User: The target is the protein component of ribonuclease P from Bacteroidota: MQKAERLSSKKEIALLFKAGQNFFIAPLQVIYLHNQNLSENLLQAAFTVSKRKMPLAVNRNRIKRLMREAYRLNNSELKALLLEKKIPLSVVFIYTGNNLTTFNEIENKFKLVLKRLHATFSSDK
The starting binder is a nanobody: QVQLVESGGALVQPGGSLRLSCAASGFTLSQNITRWYRQAPGKEREWVAGMGFDVEFKSYEDSVKGRFTISRDDARNTVYLQMNSLKPEDTAVYYCNVDIAPEYWGQGTQVTVSS

Predicted structure:
Amino acid sequence: MQKAERLSSKKEIALLFKAGQNFFIAPLQVIYLHNQNLSENLLQAAFTVSKRKMPLAVNRNRIKRLMREAYRLNNSELKALLLEKKIPLSVVFIYTGNNLTTFNEIENKFKLVLKRLHATFSSDK
Amino acid sequence: QVQLVESGGALVQPGGSLRLSCAASGFTLSQNITRWYRQAPGKEREWVAGMGFDVEFKSYEDSVKGRFTISRDDARNTVYLQMNSLKPEDTAVYYCNVDIAPEYWGQGTQVTVSS
């Protein structure tokens, strides 16, 4: 994932919690915001895992790697849509499961999540 | 049907504490971002705090950090705002909010900080 596609600013992540919209497709919570301050990068993403539900860092890092890969492999239609409509979007994906999962299972959920986001912005002008 | 009902607002002296409650019905708080806003007379409504799906994902407006704590009781489907070290500038009507397209707001609860 390109550095420009990473949502890493504490300020920008706080803005998602302040003003973002959200939905939940278990085990993923998705918070997103049409971020008009970003003119060059039309889709930025962050990936987090609950420390309370997964206390071991090695397990959280493994889940984060699976999420980033699932996102990278499946985001092309959403990126194309956002570029066409000139919609800069910030998203945080939160894994809320208590247990490790397989790449296949998390990829299937990411396909659903990214399809939901695509549908949301397809109907928006 | 979605409803949000705030309670716990009161008159308190500077330095005092209050806990506000927001009881939700018609949806599950633990699957949504829940936010507290406040509005002082003659001013625009301002965001105070937000809590994500997991209780560890919390965010606060700078002027309330360290004094206010947002929390949630999933069994009661209720979000709280613990307000400590209250100041006169905290005087406002406090609202809870969820934005699941559409937005939902409670009716508000009055907090007055005055000596």
């Amino acid at each position: 994932m390109q550095k420009a596609e990473r949502l890493s600013s504490k300020k920008e992540i706080a803005l998602l919690f302040k003003a973002g919209q959200n939905f939940f497709i278990a085990p993923l919570q998705v918070i997103y915001l049409h971020n008009q301050n970003l003119s060059e990068n039309l889709l930025q993403a962050a990936f987090t895992v609950s420390k309370r539900k997964m206390p071991l860092a090695v397990n959280r890092n493994r889940i984060k790697r699976l999420m980033r890969e699932a996102y990278r492999l499946n985001n092309s239609e959403l990126k194309a849509l956002l570029l066409e409509k000139k919609i800069p979007l910030s998203v945080v994906f939160i894994y809320t499961g208590n247990n490790l999962t397989t790449f296949n299972e998390i990829e299937n959920k990411f396909k659903l999540v990214l399809k939901r986001l695509h549908a949301t912005f397809s109907s928006d002008k | 049907q979605v409803q949000l009902v705030e309670s716990g607002g009161a008159l308190v002296q500077p330095g005092g504490s209050l806990r506000l409650s927001c009881a939700a019905s018609g949806f599950t708080l633990s699957q949504n971002i829940t936010r507290w806003y406040r509005q002082a007379p003659g001013k625009e409504r301002e965001w105070v705090a937000g809590m994500g799906f997991d209780v560890e994902f919390k965010s606060y407006e700078d002027s309330v950090k360290g004094r206010f704590t947002i929390s949630r009781d999933d069994a009661r489907n209720t979000v709280y705002l613990q307000m400590n070290s209250l100041k006169p500038e905290d005087t406002a009507v406090y609202y809870c909010n969820v934005d699941i397209a559409p937005e939902y707001w409670g009716q508000g609860t009055q907090v007055t900080v005055s000596s």
Where does it sit?

Advisor: The site spans a target helix carrying Phe17 and Lys18, strands carrying Asn22, Phe24, Gln29, Ile31 and Ile94, and a basic loop that includes Ser50, Lys51, Arg52 and Lys53. The binder meets it mainly through CDR1 and CDR2. Numbering is sequential along each chain, with no antibody scheme. All structures and binding outcomes here are computed, not measured.

User: Does Glu56→Ser + Phe57→Ile bring about stronger binding than the starting design has?

Advisor: No, predicted binding weakens greatly. In the starting CDR2, Glu56 hydrogen-bonds to the backbone of target Lys51 and Arg52, while Phe57 rests against target Phe17, Thr48, Ser50 and Ile94. The variant cannot be placed reliably, and neither mutation can be blamed alone. The starting design remains the current lead.

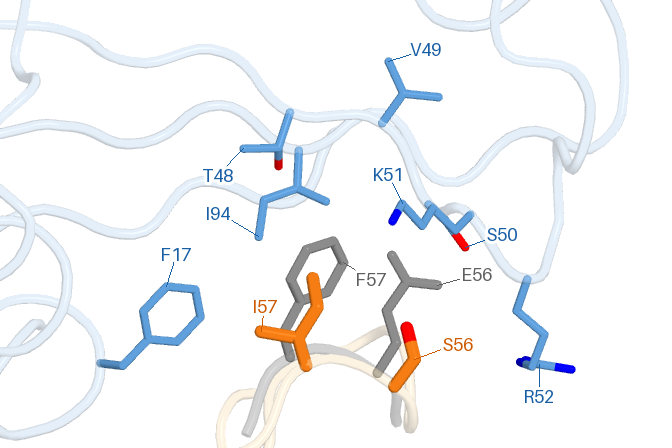
Glu56→Ser and Phe57→Ile, with old side chains gray, new ones orange, and target residues including Phe17, Lys51 and Arg52 blue. These views use one predicted model apiece and draw its polar contacts as dashes; a bond that most other predictions lack is treated as absent in the text.

User: Arg35→Tyr + Phe53→Thr + Glu56→Asp + Phe57→Tyr: good idea or bad idea for binding?

Advisor: Bad idea by the prediction; binding drops sharply. Arg35 in CDR1 hydrogen-bonds to the backbone of target Phe17, Lys18 and Gly20, and Phe53 in CDR2 lies against target Phe24, Gln29 and Thr96. This design replaces both, plus two other contacting residues, and yields no dependable model of the complex.

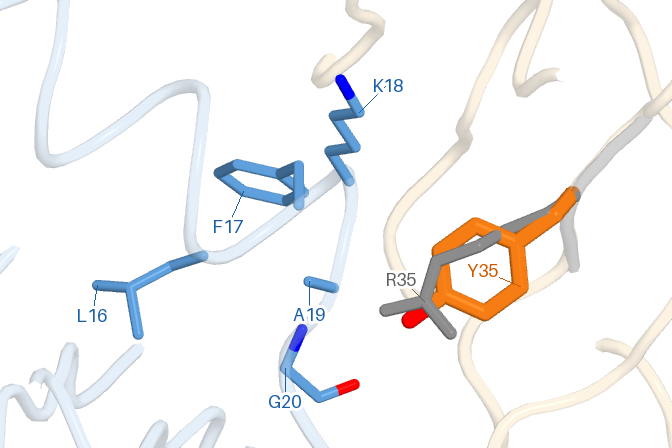
Arg35→Tyr, overlaid on the earlier pose, near target Phe17, Lys18 and Gly20.

User: How does Glu56→Arg stack up against the current lead?

Advisor: Behind it in predicted binding. Its placement is uncertain, but swapping an acid for a base beside target Lys51 and Arg52 plausibly introduces repulsion.

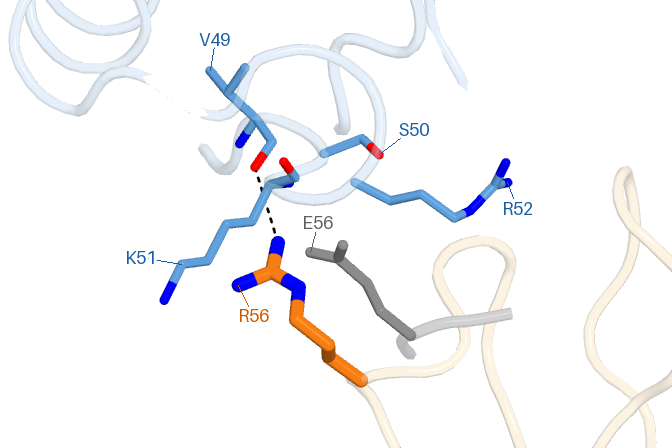
Glu56→Arg beside target Ser50, Lys51 and Arg52.

User: Does Arg35→Lys reduce the binder's affinity?

Advisor: Yes, predicted affinity decreases steeply, with no trustworthy bound arrangement. Lysine keeps the positive charge, so the likely loss is arginine's broad guanidinium group, which can reach several target backbone carbonyls at once.

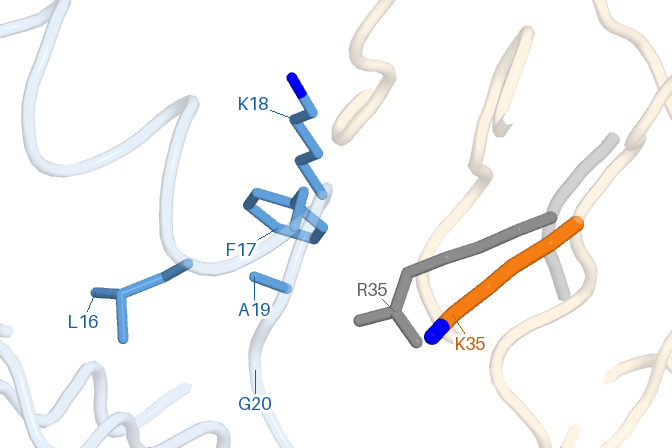
Arg35→Lys beside target Phe17, Lys18 and Gly20.

User: Does the binder bind better with Gln31→Pro + Phe53→Tyr + Glu56→Asp + Lys58→Thr?

Advisor: Yes, it is predicted to bind better, and this becomes the current lead. Pro31 in CDR1 keeps the contact with target Phe24, and both it and binder Tyr53 gain backbone hydrogen bonds to target Gln29. Tyr53 also hydrogen-bonds to target Lys53. The shorter binder Asp56 retains only the bond to target Lys51's backbone, while binder position 58 makes no consistent contact before or after. The new hydrogen bonds may explain the gain, but no mutation is isolated.

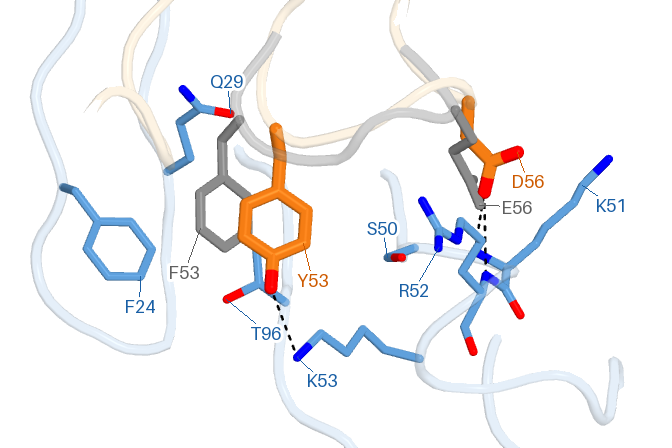
Phe53→Tyr and Glu56→Asp with target Gln29, Lys51, Lys53 and Thr96.

User: Does Arg35→Gln raise, lower or preserve binding?

Advisor: It lowers predicted binding severely, and no convincing complex emerges. Glutamine can donate hydrogen bonds, but it is shorter and neutral, so it probably cannot reproduce arginine's hold on the end of the target helix.

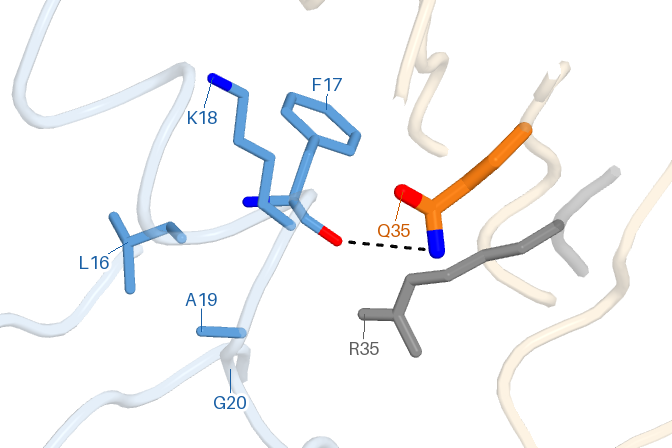
Arg35→Gln near target Phe17, Lys18 and Gly20.

User: Does Ile33→Val + Arg35→Lys give stronger binding than the current lead?

Advisor: No, modelled binding weakens. Val33 in CDR1 still touches target Asn22 and Ile31, adding a backbone hydrogen bond to the former. Binder Lys35 bonds to the backbone of target Lys18 and Gly20 but misses Phe17. That loss is the likelier cause, since lysine also does poorly alone.

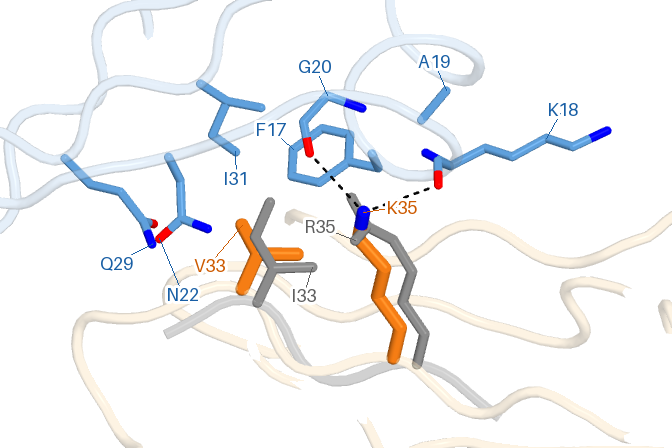
Ile33→Val and Arg35→Lys with target Phe17, Lys18, Gly20, Asn22 and Ile31.

User: Is Ile33→Leu + Asp99→Trp a good or bad idea for binding?

Advisor: Good idea; predicted affinity rises, and both mutations carry forward. Binder Leu33 reaches target Phe17 as well as Asn22 and Ile31. Trp99 in CDR3 keeps the backbone hydrogen bond to target Asn22 and adds packing against Gln21. Binder Ser59 also meets target Phe17, though binder Arg35 loses touch with target Ala19. Burying more surface plausibly helps, through either mutation or both.

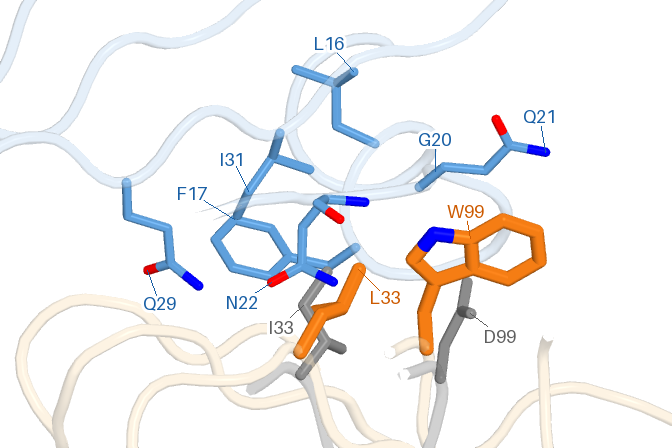
Ile33→Leu and Asp99→Trp with target Phe17, Gln21, Asn22 and Ile31.

User: How does Ser30→Arg + Phe57→Ile compare with the current lead?

Advisor: Far ahead in predicted binding, so it takes over. Binder Ile57 touches target Phe17, Ser50 and Ile94, just as phenylalanine does. In CDR1, Ser30 has no lasting contact, and Arg30 puts a like charge near target Lys53. Neither change explains the gain directly. Nearby, binder Asp54 gains a salt bridge to target Lys53 and contact with Ser50, while binder Tyr53 releases that lysine and binder Pro31 loses its bond to target Gln29. This rearrangement may contribute.

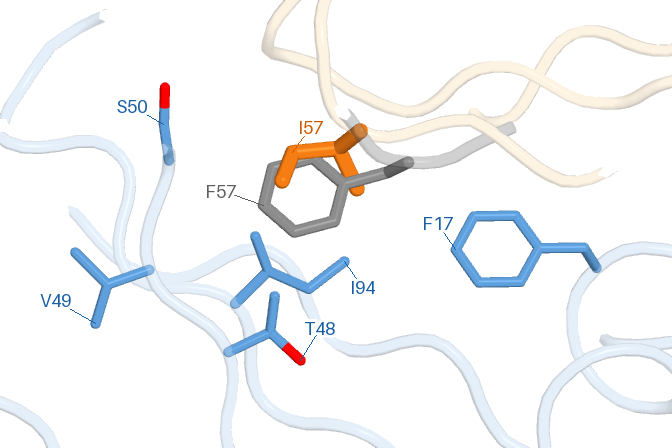
Phe57→Ile among target Phe17, Thr48, Ser50 and Ile94.

User: Does Asp54→Arg reduce affinity for the target?

Advisor: Yes, computed affinity falls a long way. Binder Arg54 finds hydrogen bonds to target Asn98 and the Thr96 backbone, but the salt bridge to target Lys53 disappears. A positive side chain now lies against that lysine, which probably outweighs the new bonds.

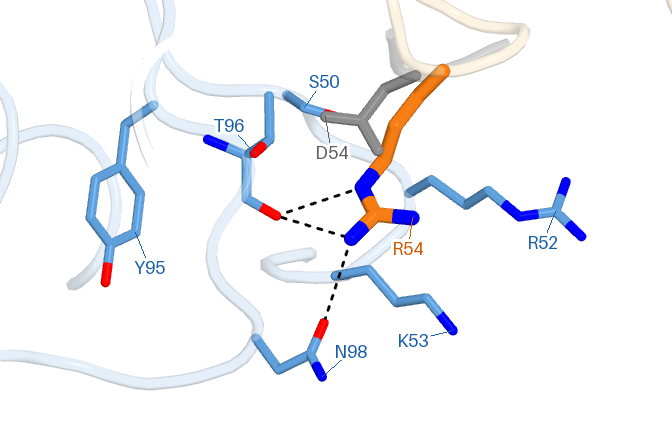
Asp54→Arg with target Lys53, Thr96 and Asn98.

User: Is binding better with Asp56→Asn?

Advisor: No, it is predicted to be much worse. In the current lead, binder Asp56 hydrogen-bonds to target Ser50 and the backbone of Lys51 and Arg52. Asparagine merely rests against target Arg52, and binder Asp54 loses its salt bridge too. With size almost unchanged, the negative charge and paired acceptor oxygens appear to be what this loop needs.

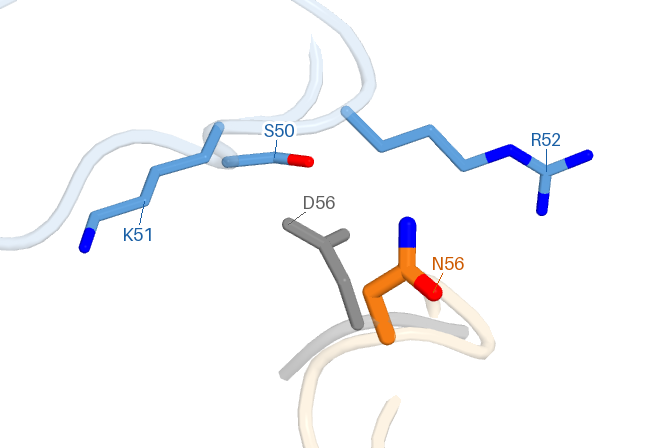
Asp56→Asn beside target Ser50, Lys51 and Arg52.

User: Indicate whether Gly52→Ala raises, lowers or preserves binding.

Advisor: It raises predicted binding, and Ala52 joins the current lead. Glycine at this CDR2 position only grazes target Phe17 and Gln29, whereas alanine settles against Phe17, probably filling a small gap with its methyl group. Binder Pro31 also regains its backbone bond to target Gln29, although binder Arg35 loses its packing against target Lys18.

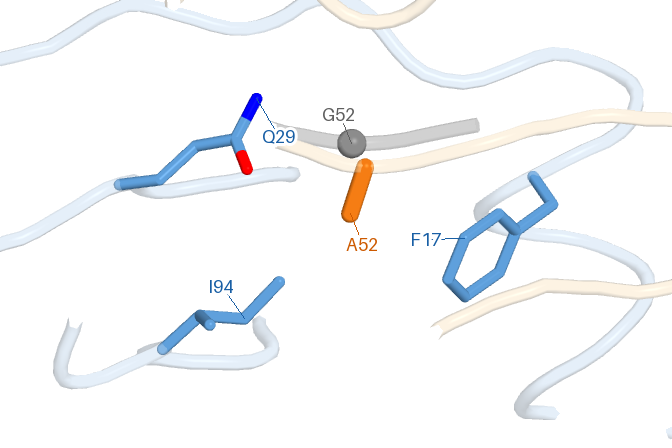
Gly52→Ala with target Phe17, Gln29 and Ile94.

User: Does Leu33→Met + Asp54→Thr bring about stronger binding?

Advisor: No, predicted binding weakens greatly. Binder Met33 still touches target Phe17 and Ile31 but loses both packing and the backbone bond to Asn22. Binder Thr54 lies against target Ser50, Lys53 and Thr96 without the charge for a salt bridge. Either loss could matter.

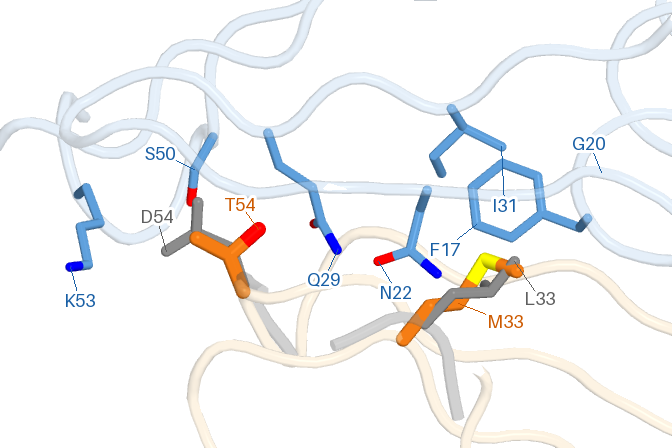
Leu33→Met and Asp54→Thr with target Phe17, Asn22, Ile31 and Lys53.

User: Leu33→Ile + Gly50→Ser + Asp54→Glu + Ile57→Pro: good idea or bad?

Advisor: Bad idea; modelled binding drops heavily. Binder Ile33 loses target Phe17, and binder Ser50 only brushes the helix. Binder Glu54 keeps the charge but not the salt bridge, while binder Pro57 gives up target Thr48, Ser50 and Ile94. The framework also loses contacts with the helix, so the damage may have several sources.

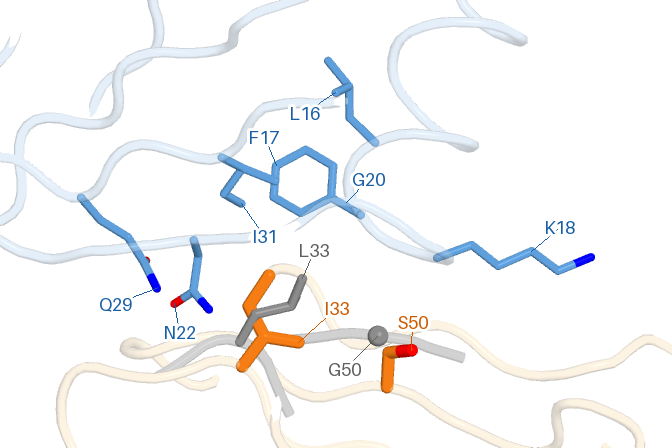
Leu33→Ile and Gly50→Ser with target Phe17, Lys18, Asn22 and Ile31.

User: How does Pro31→Leu + Arg35→Lys stack up against the current lead?

Advisor: Far behind it in computed binding. Binder Leu31 stays against target Phe24 but loses the backbone bond to Gln29, and binder Lys35 again misses the backbone of target Phe17. Leucine's share cannot be separated from lysine's.

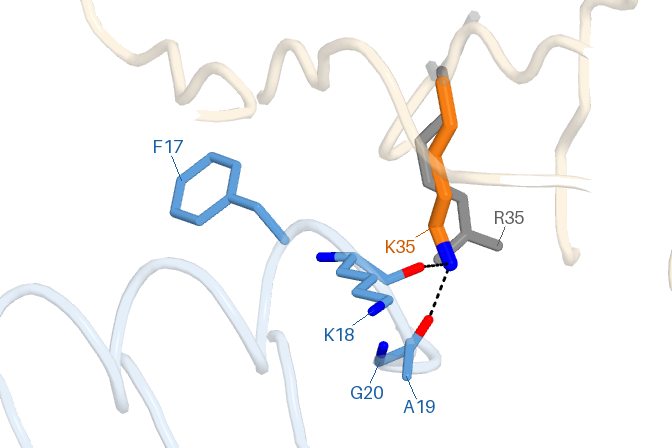
Arg35→Lys with target Phe17, Lys18, Ala19 and Gly20.

User: Does Arg35→Asn + Tyr53→Phe reduce affinity?

Advisor: Yes, expected affinity decreases sharply, and the variant's position is unresolved. Asparagine is probably too short for arginine's bonds to the target helix. Phenylalanine keeps the ring that binder Tyr53 sets against target Phe24 and Thr96, making position 35 the likelier culprit.

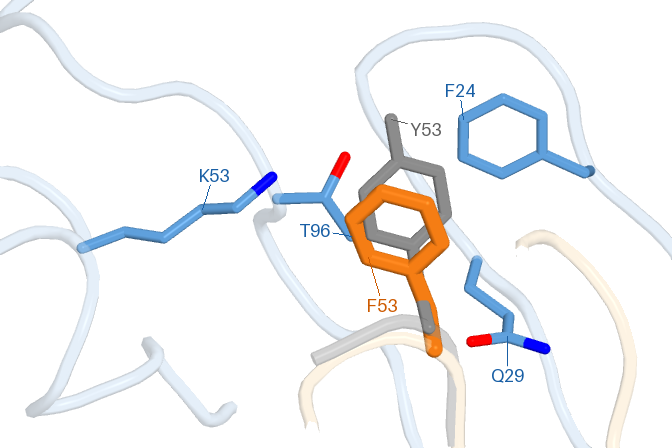
Tyr53→Phe near target Phe24, Gln29 and Thr96.

User: Does the binder bind better with Ala52→Gly + Val55→Gly?

Advisor: No, the prediction is worse. Binder Ala52 sits against target Phe17 and binder Val55 against target Arg52, whereas the glycines hardly reach either. Undoing the helpful alanine could be enough, so valine's own contribution stays uncertain.

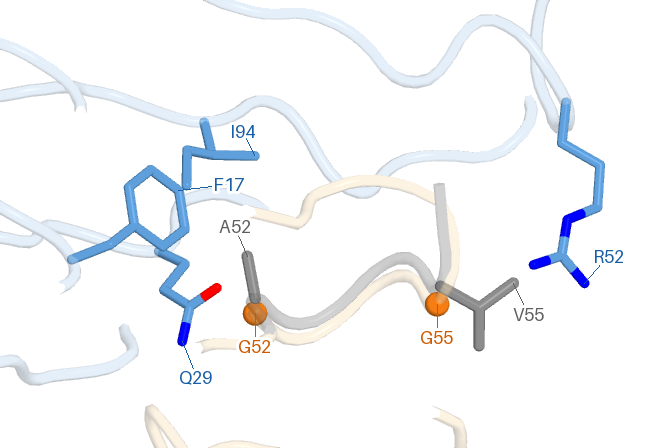
Ala52→Gly and Val55→Gly with target Phe17, Gln29 and Arg52.

User: Does Gly50→Leu + Tyr53→Thr raise, lower or preserve binding?

Advisor: It lowers predicted binding drastically, leaving no reliable structure to inspect. Binder Gly50 skims target Phe17, so leucine might crowd that spot, while threonine removes the ring that meets target Phe24 and Thr96.

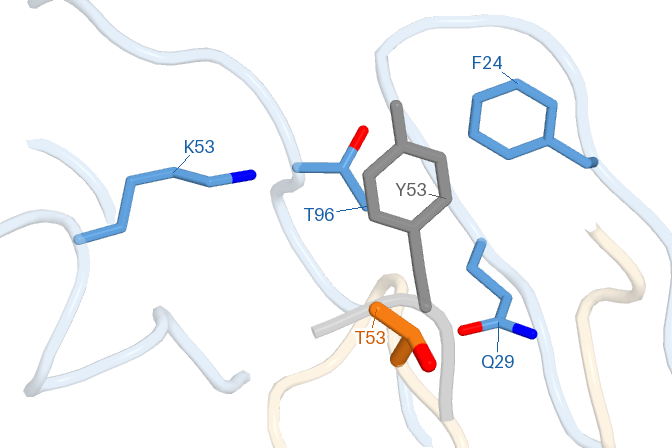
Tyr53→Thr, overlaid on the earlier pose, near target Phe24, Gln29 and Thr96.

User: Does Asp54→Leu give stronger binding than the current lead?

Advisor: No, modelled binding is far weaker. Binder Leu54 touches target Lys53 and Thr96 but cannot form the salt bridge, and binder Asp56 loses its packing against target Ser50. Hydrophobic contact seems a poor substitute for charge pairing here.

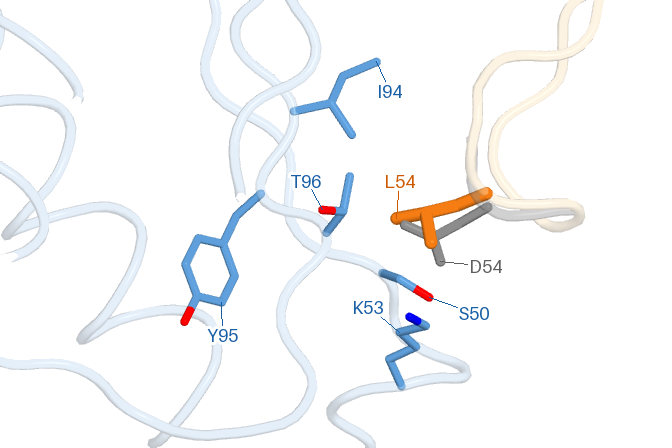
Asp54→Leu with target Ser50, Lys53 and Thr96.

User: Which design is best overall?

Advisor: The one carrying Ser30→Arg + Gln31→Pro + Ile33→Leu + Gly52→Ala + Phe53→Tyr + Glu56→Asp + Phe57→Ile + Lys58→Thr + Asp99→Trp. It is predicted to bind far better than the start, with a confidently modelled interface. Its sequence is: QVQLVESGGALVQPGGSLRLSCAASGFTLRPNLTRWYRQAPGKEREWVAGMAYDVDITSYEDSVKGRFTISRDDARNTVYLQMNSLKPEDTAVYYCNVWIAPEYWGQGTQVTVSS

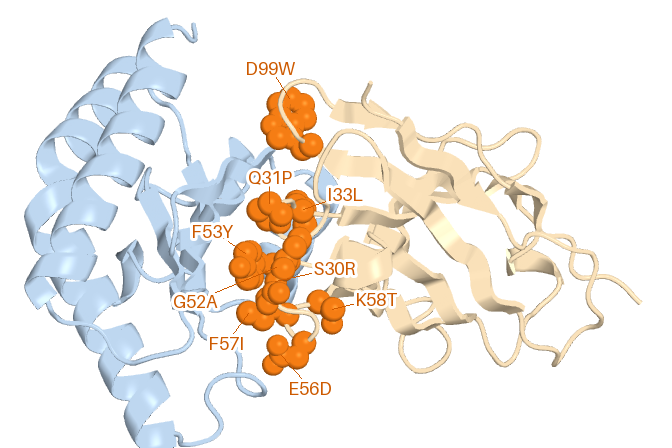
The whole final complex, with the target pale blue, the binder pale orange, and side chains that differ from the start as orange spheres.

User: What does this target want from a binder?

Advisor: The predictions favor polar anchors on either side of a hydrophobic patch. One anchor is binder Arg35, bonding to the backbone at the end of the target helix. The other is binder Asp54 with Asp56, the first pairing with target Lys53 and the second hydrogen-bonding to the same basic loop. Single mutations support all three positions.

Between them, the predictions favor nonpolar side chains around target Phe17: binder Leu33, Ala52 and Ile57, alongside framework Trp47. Of these, only alanine's benefit is isolated. Binder Pro31 and an aromatic residue at 53 cover target Phe24, and binder Trp99 covers target Gln21, though their support comes from combined mutations.

The predictions argue against replacing binder Arg35, even with lysine, and against neutral or positive residues at binder positions 54 and 56. More tentatively, they disfavor bulk at binder position 50, proline at 57 and losing the ring at 53.